# Shaping a nanobody against a Pedobacter DUF6624 protein

The target, a DUF6624 domain-containing protein from Pedobacter: MKISLFFLLSFIALNSFGQSKINSALAKSINMMFEEDQKWRAEYNKINFGEKSDYDEPTVNKMLAETDSGNLILAKKIILKYGFPGYNLVGTEASNQFWSIIQHCDDDLILQKKALFLMDKEVKRKNASASNNAMLRDRILVSEGKKQIYGTQVRYNVELKKSQPFPITDPENVDIRRKSVGLTTLAEYLKLFNR

The starting nanobody, numbered sequentially: QVQLVESGGGSAQPGGSLRLSCAVSGSKYMIIDAGWFRQAPGKQRELVARINLYSGITNYADSVKGRFTISRDNGWNTVYLQSNSLKPEDSAVYYCNVDARDTYLDLYVEYWGQGTQVTVSS

The two are predicted to dock like this:
């Protein structure tokens, strides 16, 4: 009886530590990075599509540059200390928001490649988005002038007035690869760009 | 928007050289890579050479390897095609092409120049 009670308490305590892993301070920090990023991108979009912004264009451009620079610094610190923050560390929302911040670090391909390498490990543990990982992988490949794997990166052809994917490795089998990471077919995806 | 203006075309003798230039202008876009295409009368437009901004990796059509060199200035304001050992088969309209990304809109656009004529006498 006494030995069984101590064993159960030790098992319960170990279980509680193993399941309670959310770093709410880190999740909130990522949320704040994402909210600032989205705010100034929304204002930029208003100006580019002829809509009224509460801010003049020089202010929006300055805030975009400062936000991108600040988020790059913070993303590097997060990667260094925690690796890629997966679902069990920050929750689904903040993990996906961090991926979006990495996507927007276009000026630091070295950081994006490091983040991708770490994110691959989290995806294998089902602790990060396989589809977001696929998009980041394709973005890096396209930045390097290489064929993409999943066809997630699309460019507008001004002569044809149509959007087409960047070159795809083994395009005949792309939909098998897309399905394996939770993406729709390439044909369905391309409809979003050619409507 | 990005705009592309080619120059440096003209006439050459077989074995001669021409240097094509493509002036790249525009703001708020990041050039991912640039290339040269050509189109002879009655033929489809074909890739001649490409260069990637980040890696500096170049690719050439087999028909121009060892004779043509693609390059760019440090700011990507100008892309060059040094065309040596010219042959009559090289006669075509040469087009500059870039793939660009708007950094903030995640919008990728492929841009084309208006073309410059290269004529190699037979």
């Amino acid at each position: 009886m006494k030995i069984s009670l101590f064993f159960l308490l030790s098992f319960i305590a170990l279980n509680s530590f193993g399941q309670s892993k959310i770093n709410s301070a880190l999740a909130k920090s990522i949320n704040m990075m994402f909210e600032e990023d989205q705010k100034w991108r929304a204002e930029y979009n208003k100006i580019n599509f002829g809509e009224k912004s509460d801010y003049d264009e020089p202010t929006v451009n300055k805030m975009l540059a400062e936000t991108d620079s600040g988020n790059l610094i913070l993303a590097k610190k997060i990667i260094l200390k925690y690796g890629f923050p997966g679902y069990n560390l920050v929750g689904t929302e903040a993990s996906n928001q961090f991926w979006s911040i990495i996507q927007h670090c276009d000026d630091d391909l070295i950081l994006q490649k490091k983040a991708l390498f770490l994110m691959d490990k989290e995806v294998k543990r089902k602790n990060a988005s396989a589809s977001n990982n696929a998009m980041l992988r394709d973005r890096i490949l396209v930045s390097e002038g290489k064929k993409q794997i999943y066809g997630t990166q699309v460019r507008y052809n001004v002569e044809l007035k149509k959007s087409q994917p960047f070159p795809i490795t083994d395009p005949e089998n792309v939909d098998i690869r897309r399905k394996s990471v939770g993406l729709t077919t390439l044909a369905e995806y391309l409809k979003l760009f050619n409507r | 928007q990005v705009q592309l203006v080619e120059s440096g075309g003209g006439s050459a003798q077989p074995g001669g050289s021409l240097r094509l230039s493509c002036a790249v202008s525009g703001s708020k876009y990041m050039i991912i890579d640039a290339g040269w295409f050509r189109q002879a009368p009655g033929k489809q437009r074909e890739l001649v050479a490409r260069i990637n901004l980040y890696s500096g990796i170049t690719n050439y059509a087999d028909s121009v390897k060892g004779r043509f060199t693609i390059s760019r200035d440090n700011g990507w304001n100008t892309v060059y095609l040094q065309s040596n050992s010219l042959k009559p088969e090289d006669s075509a309209v040469y087009y500059c092409n870039v793939d660009a990304r708007d950094t903030y809109l995640d919008l990728y656009v492929e841009y084309w120049g208006q073309g410059t004529q290269v004529t190699v006498s037979s």

None of these binders has been made or tested; all structures and outcomes are predictions.

## L to S at position 105

Can CDR3 spare a leucine? Serine scores above the starting design and becomes the reference for the next round. It still touches target Y44 but releases N45, while binder D106 gains a salt bridge to target R41. The smaller residue may let the loop settle differently.

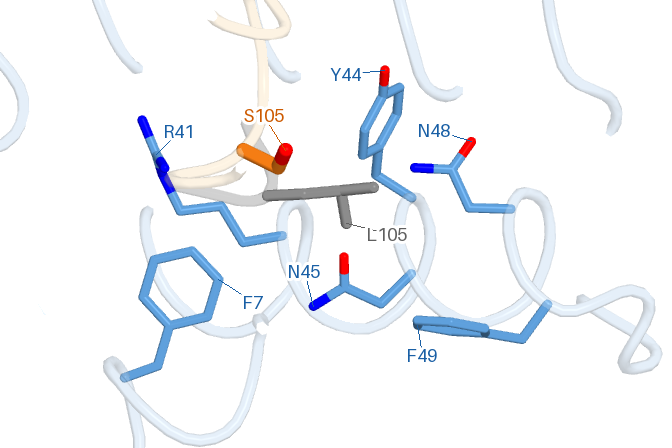
L (gray) to S (orange) at position 105, with target R41, Y44 and N45 in blue. Each close-up shows one of several predicted models, with close polar atoms joined by dashes; a bond that most other predictions lack is treated as absent in the text.

## Y to D at position 104

What about an acid next door? The variant scores far below the reference and cannot be placed reliably. Tyrosine lies against target Y44 and L64, nonpolar surfaces that probably suit a ring better than a carboxylate.

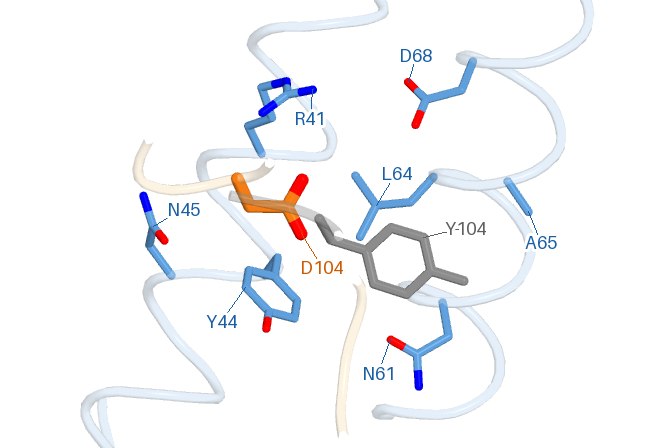
Y to D at position 104, with target Y44 and L64.

## I to V at position 32, S to K at position 55

Does trimming CDR1 while charging CDR2 help? This pair lands far below the reference, its placement uncertain. The isoleucine meets target S143 and the serine grazes E144, but neither substitution can be blamed alone.

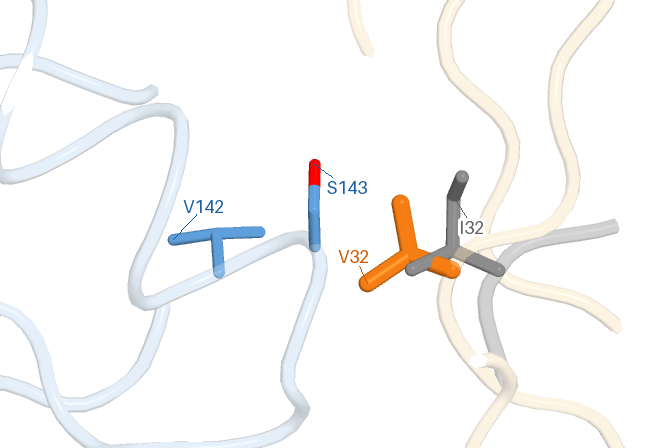
I to V at position 32, with target V142 and S143.

## I to A at position 32, R to Y at 101, V to D at 109, E to Q at 110

How do these CDR1 and CDR3 substitutions fare? Far below the reference, with no dependable binding mode. They alter residues touching target S143, Y156 and R155, and remove the charge paired with target D106.

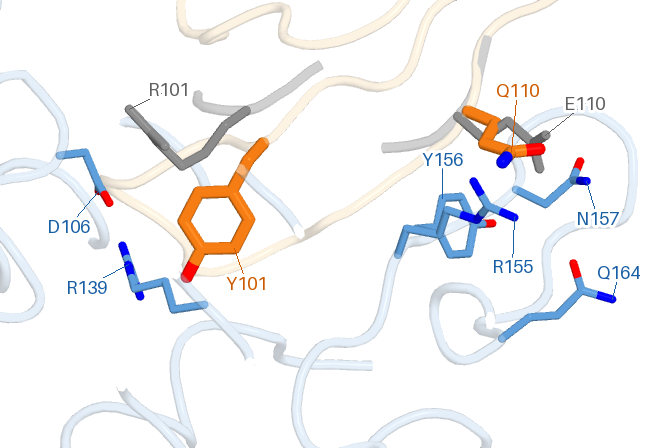
R to Y at position 101 and E to Q at 110, overlaid on the earlier pose near target D106 and R155.

## K to R at position 28, S to F at 105, Y to L at 108, E to D at 110

What if those loops change but keep their charges? The design scores far below the reference, without a clear pose. The original residues contact target E57, Y44, F166 and R155; any of those interactions could be suffering.

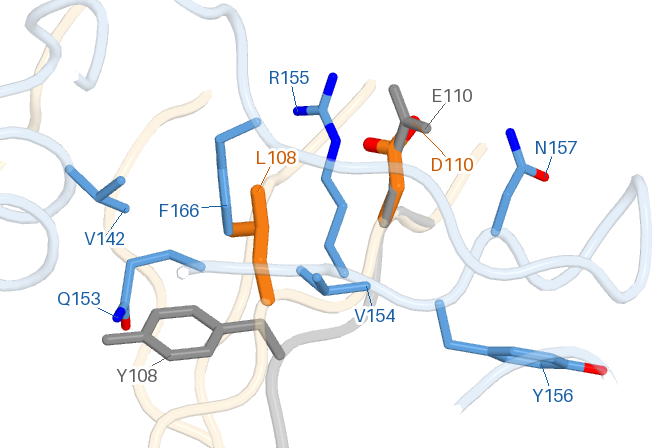
Y to L at position 108 and E to D at 110, overlaid on the earlier pose near target R155 and F166.

## S to H at position 55, Y to N at position 108

Suppose CDR2 gains a ring and CDR3 loses one? The pair scores above the reference and is carried forward. Histidine rests against target E144, which serine only brushes. Asparagine keeps tyrosine's contacts with target R155, Y156 and F166, and its amide adds a hydrogen bond to the V154 backbone. Either could be responsible.

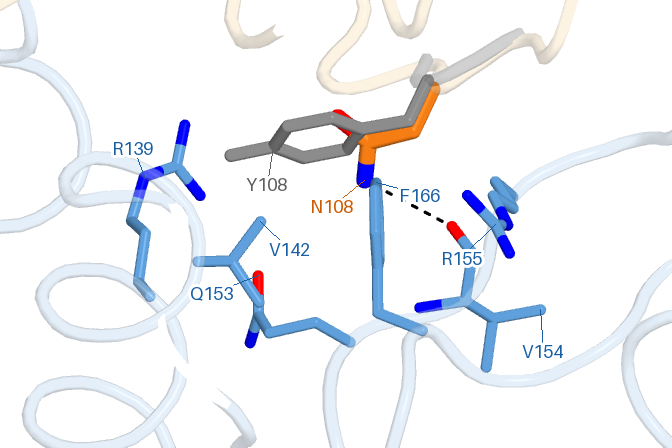
Y to N at position 108, with target V154, R155 and F166.

## K to M at position 28

Can a neutral chain replace this CDR1 lysine? Methionine scores far below the reference, leaving the complex ill-defined. It cannot make lysine's salt bridge to target E57, a likely cost.

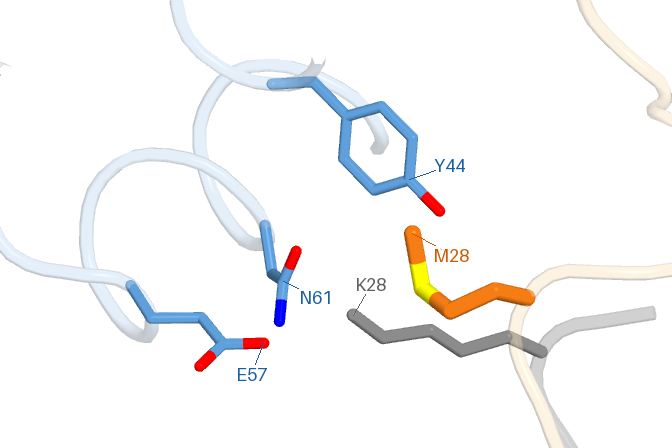
K to M at position 28, overlaid on the earlier pose near target E57.

## E to D at position 110

Does one methylene matter in CDR3? The shorter acid falls far below the reference, with no trustworthy pose. Glutamate pairs with target R155 and hydrogen-bonds to Y156 and N157; aspartate may lack the reach to maintain this arrangement.

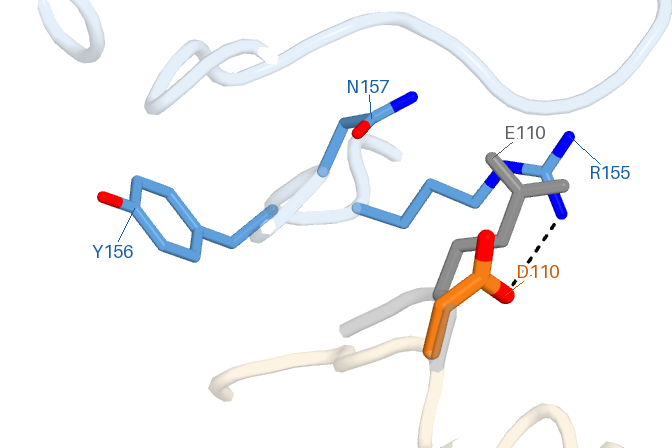
E to D at position 110, with target R155, Y156 and N157.

## M to R at position 30

And another positive charge in CDR1? Arginine scores above the reference and is kept. Methionine's packing against target D106 gives way to a salt bridge with D107, suggesting that this acidic loop welcomes a cation.

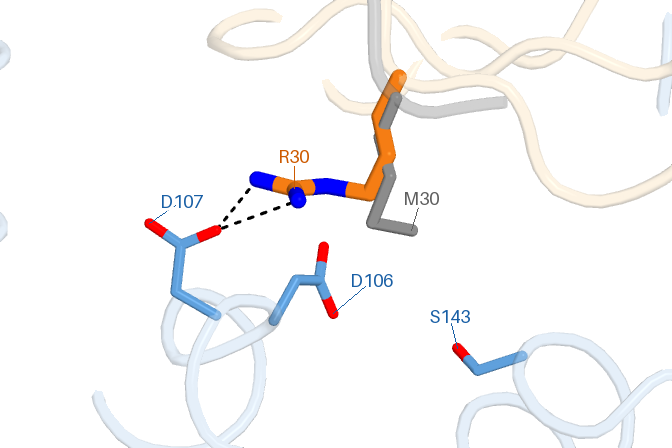
M to R at position 30, with target D106 and D107.

## Y to K at position 54

What does a positive charge do in CDR2? Lysine scores far below the reference. It pairs with target D107 but abandons tyrosine's packing against L109, and binder R45 loses its salt bridge to target E159. The new ion pair apparently cannot repay the losses.

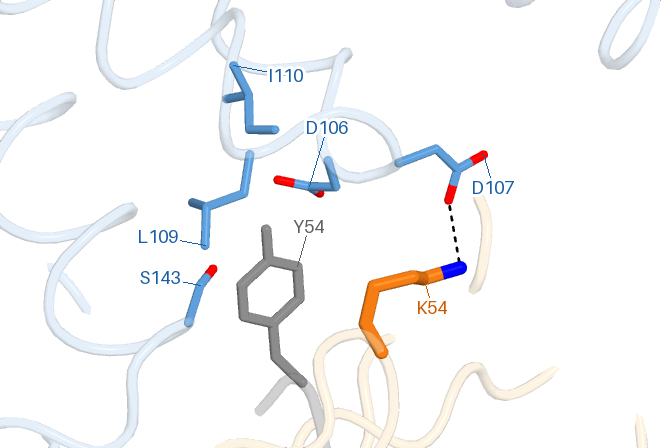
Y to K at position 54, with target D107 and L109.

## L to I at position 107

Does moving a branch in CDR3 register? The variant scores about level with the reference, so leucine stays. Both isomers merely skim target F49, which may explain the indifference.

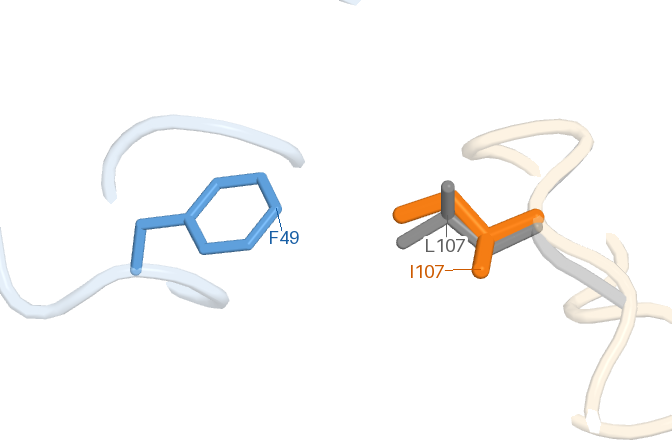
L to I at position 107, with target F49.

## K to R at position 28, T to L at position 103

How about larger residues in CDR1 and CDR3? Together they score far below the reference. Arginine keeps lysine's contact with target Y44 but loses the E57 salt bridge, while leucine, like threonine, hardly reaches target R41.

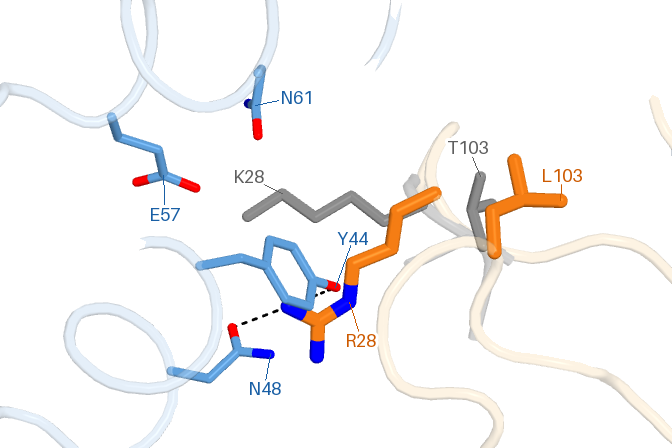
K to R at position 28 and T to L at 103, with target Y44 and E57.

## K to F at position 28

Would an aromatic ring suit this CDR1 site? Phenylalanine scores below the reference. It meets target N61 in place of Y44 and E57, probably a poor exchange for a salt bridge.

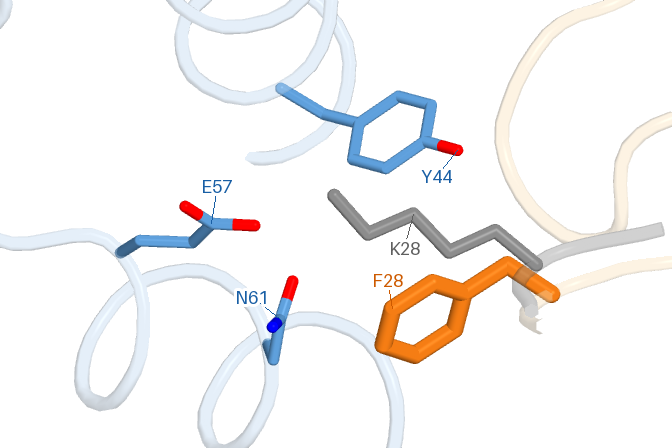
K to F at position 28, with target Y44, E57 and N61.

## K to R at position 28, Y to R at 54, T to L at 103, L to I at 107

What happens when all three loops change together? The combination scores above the reference, and all four substitutions are carried forward.

The binder shifts on the target. Its R28 leaves target E57 for N48 and hydrogen-bonds through its backbone to Y44. Binder R54 trades target L109 for packing against D106 and a salt bridge with D107, while binder R30 switches to target D68. Two formerly marginal positions now engage: L103 nestles against target R41, Y44 and L64, and I107 reaches target F193.

Three of these substitutions bring no gain in earlier rounds, so their value may depend on the new pose. None can take sole credit.

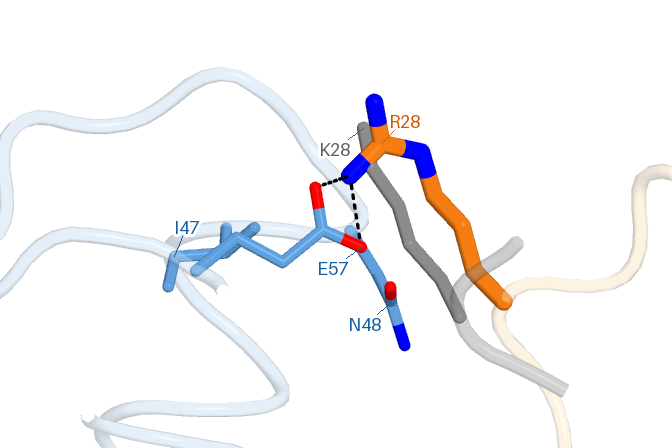
K to R at position 28, with the old binder overlaid on the new pose near target N48 and E57.

## N to Y at position 59, D to E at 99, D to R at 106, I to L at 107

Can CDR2 and CDR3 absorb changes that include a charge reversal? This set scores far below the reference, with no credible placement. Binder D106 pairs with target R139, so arginine there could be repelled, though contacts with target E144, R155 and F193 are also at stake.

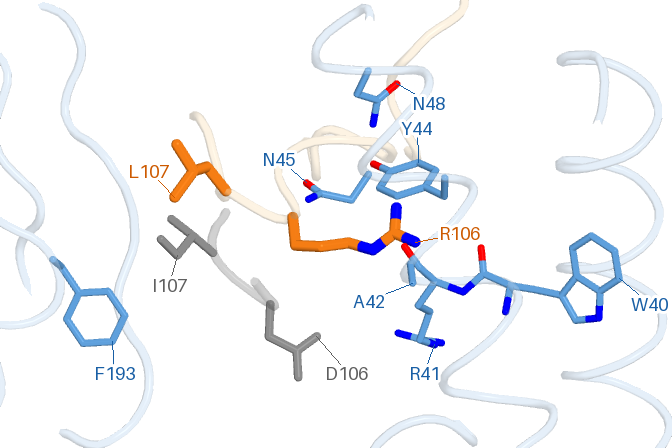
D to R at position 106 and I to L at 107, overlaid on the earlier pose near target R41 and F193.

## Y to H at position 29

What does a smaller ring offer CDR1? Histidine scores above the reference and is adopted. Where tyrosine only grazes target Y44 and N48, the polar imidazole hydrogen-bonds to Y44. Binder R28 loses its own bond to that residue but settles against target E57.

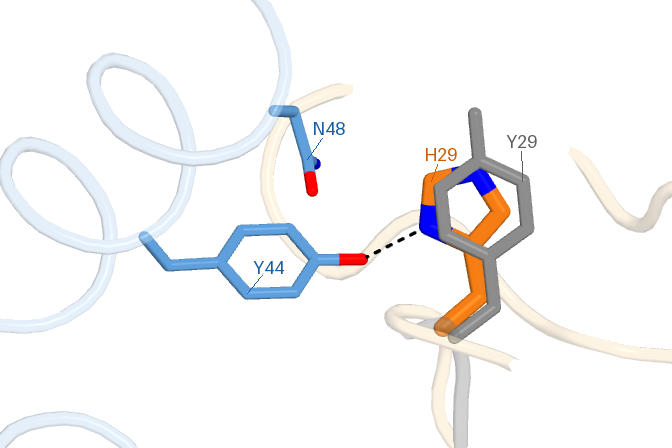
Y to H at position 29, with target Y44 and N48.

## R to W at position 101

Can aromatic bulk replace this CDR3 charge? Tryptophan comes in far below the reference, its docking unresolved. Arginine sits near the like-charged target R139, but its salt bridge to target D106 seems to outweigh any repulsion.

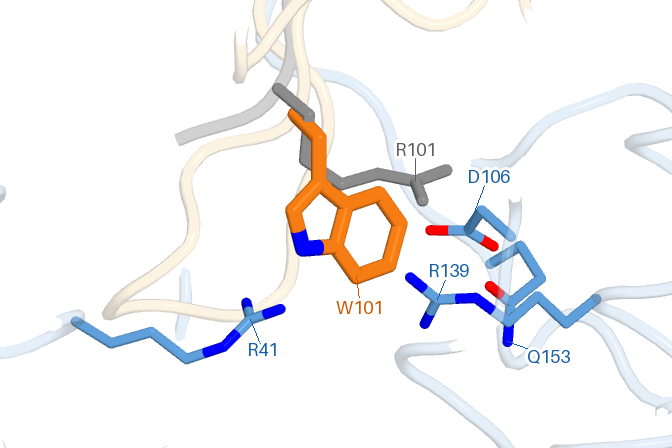
R to W at position 101, with target D106 and R139.

## H to F at position 29, R to G at 54, N to T at 108, E to D at 110

And replacing polar residues across all three loops? The result scores far below the reference and has no convincing pose. Phenylalanine cannot reproduce the hydrogen bond to target Y44, nor glycine the salt bridge to D107. Threonine replaces a partner of target Y156 and F166, and aspartate at 110 has already proved costly alone.

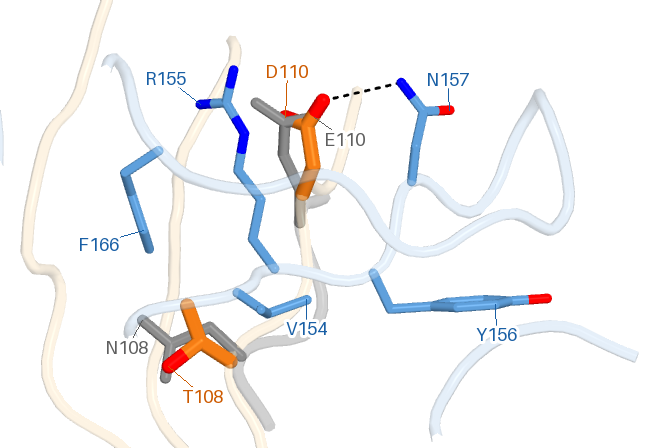
N to T at position 108 and E to D at 110, with target R155, Y156 and F166.

## What the target wants

The best design emerges from the round introducing Y to H at position 29 and scores far above the start, with a confidently predicted interface: QVQLVESGGGSAQPGGSLRLSCAVSGSRHRIIDAGWFRQAPGKQRELVARINLRHGITNYADSVKGRFTISRDNGWNTVYLQSNSLKPEDSAVYYCNVDARDLYSDINVEYWGQGTQVTVSS

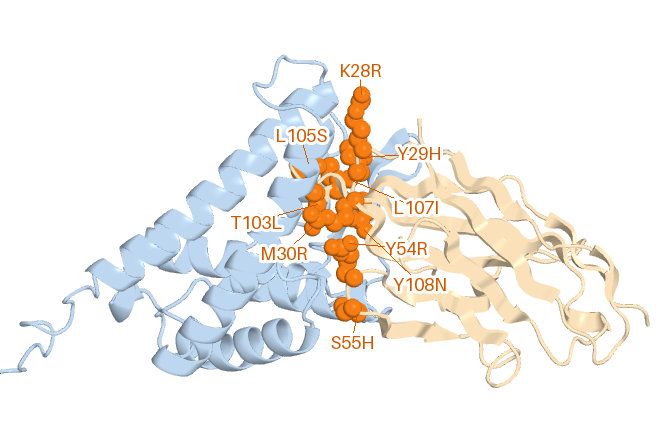
The final complex, with the target pale blue, the binder pale orange and substituted side chains as orange spheres.

The predictions favor charges matched to each patch. Binder arginines at 28, 30, 54 and 101 pair with target E57, D68, D107 and D106, respectively. Binder D99 and E110 face target R155, and binder D106 faces target R139.

They also favor nonpolar bulk in CDR3, with L103 and Y104 around target Y44 and I107 against target F193. Polar side chains complete the fit: binder H29 bonds to target Y44, while R50, N52, H55 and N59 in CDR2 hold the target backbone at S143 and E144. Binder N108 pairs backbone to backbone with target Y156.

The predictions argue against neutralizing position 28, shortening E110, putting an acid at 104 or replacing R101 with tryptophan. Charge alone does not suffice, either: lysine at 54 fares poorly by itself, and arginines at 28 and 54 are favored only within a combination that shifts the pose.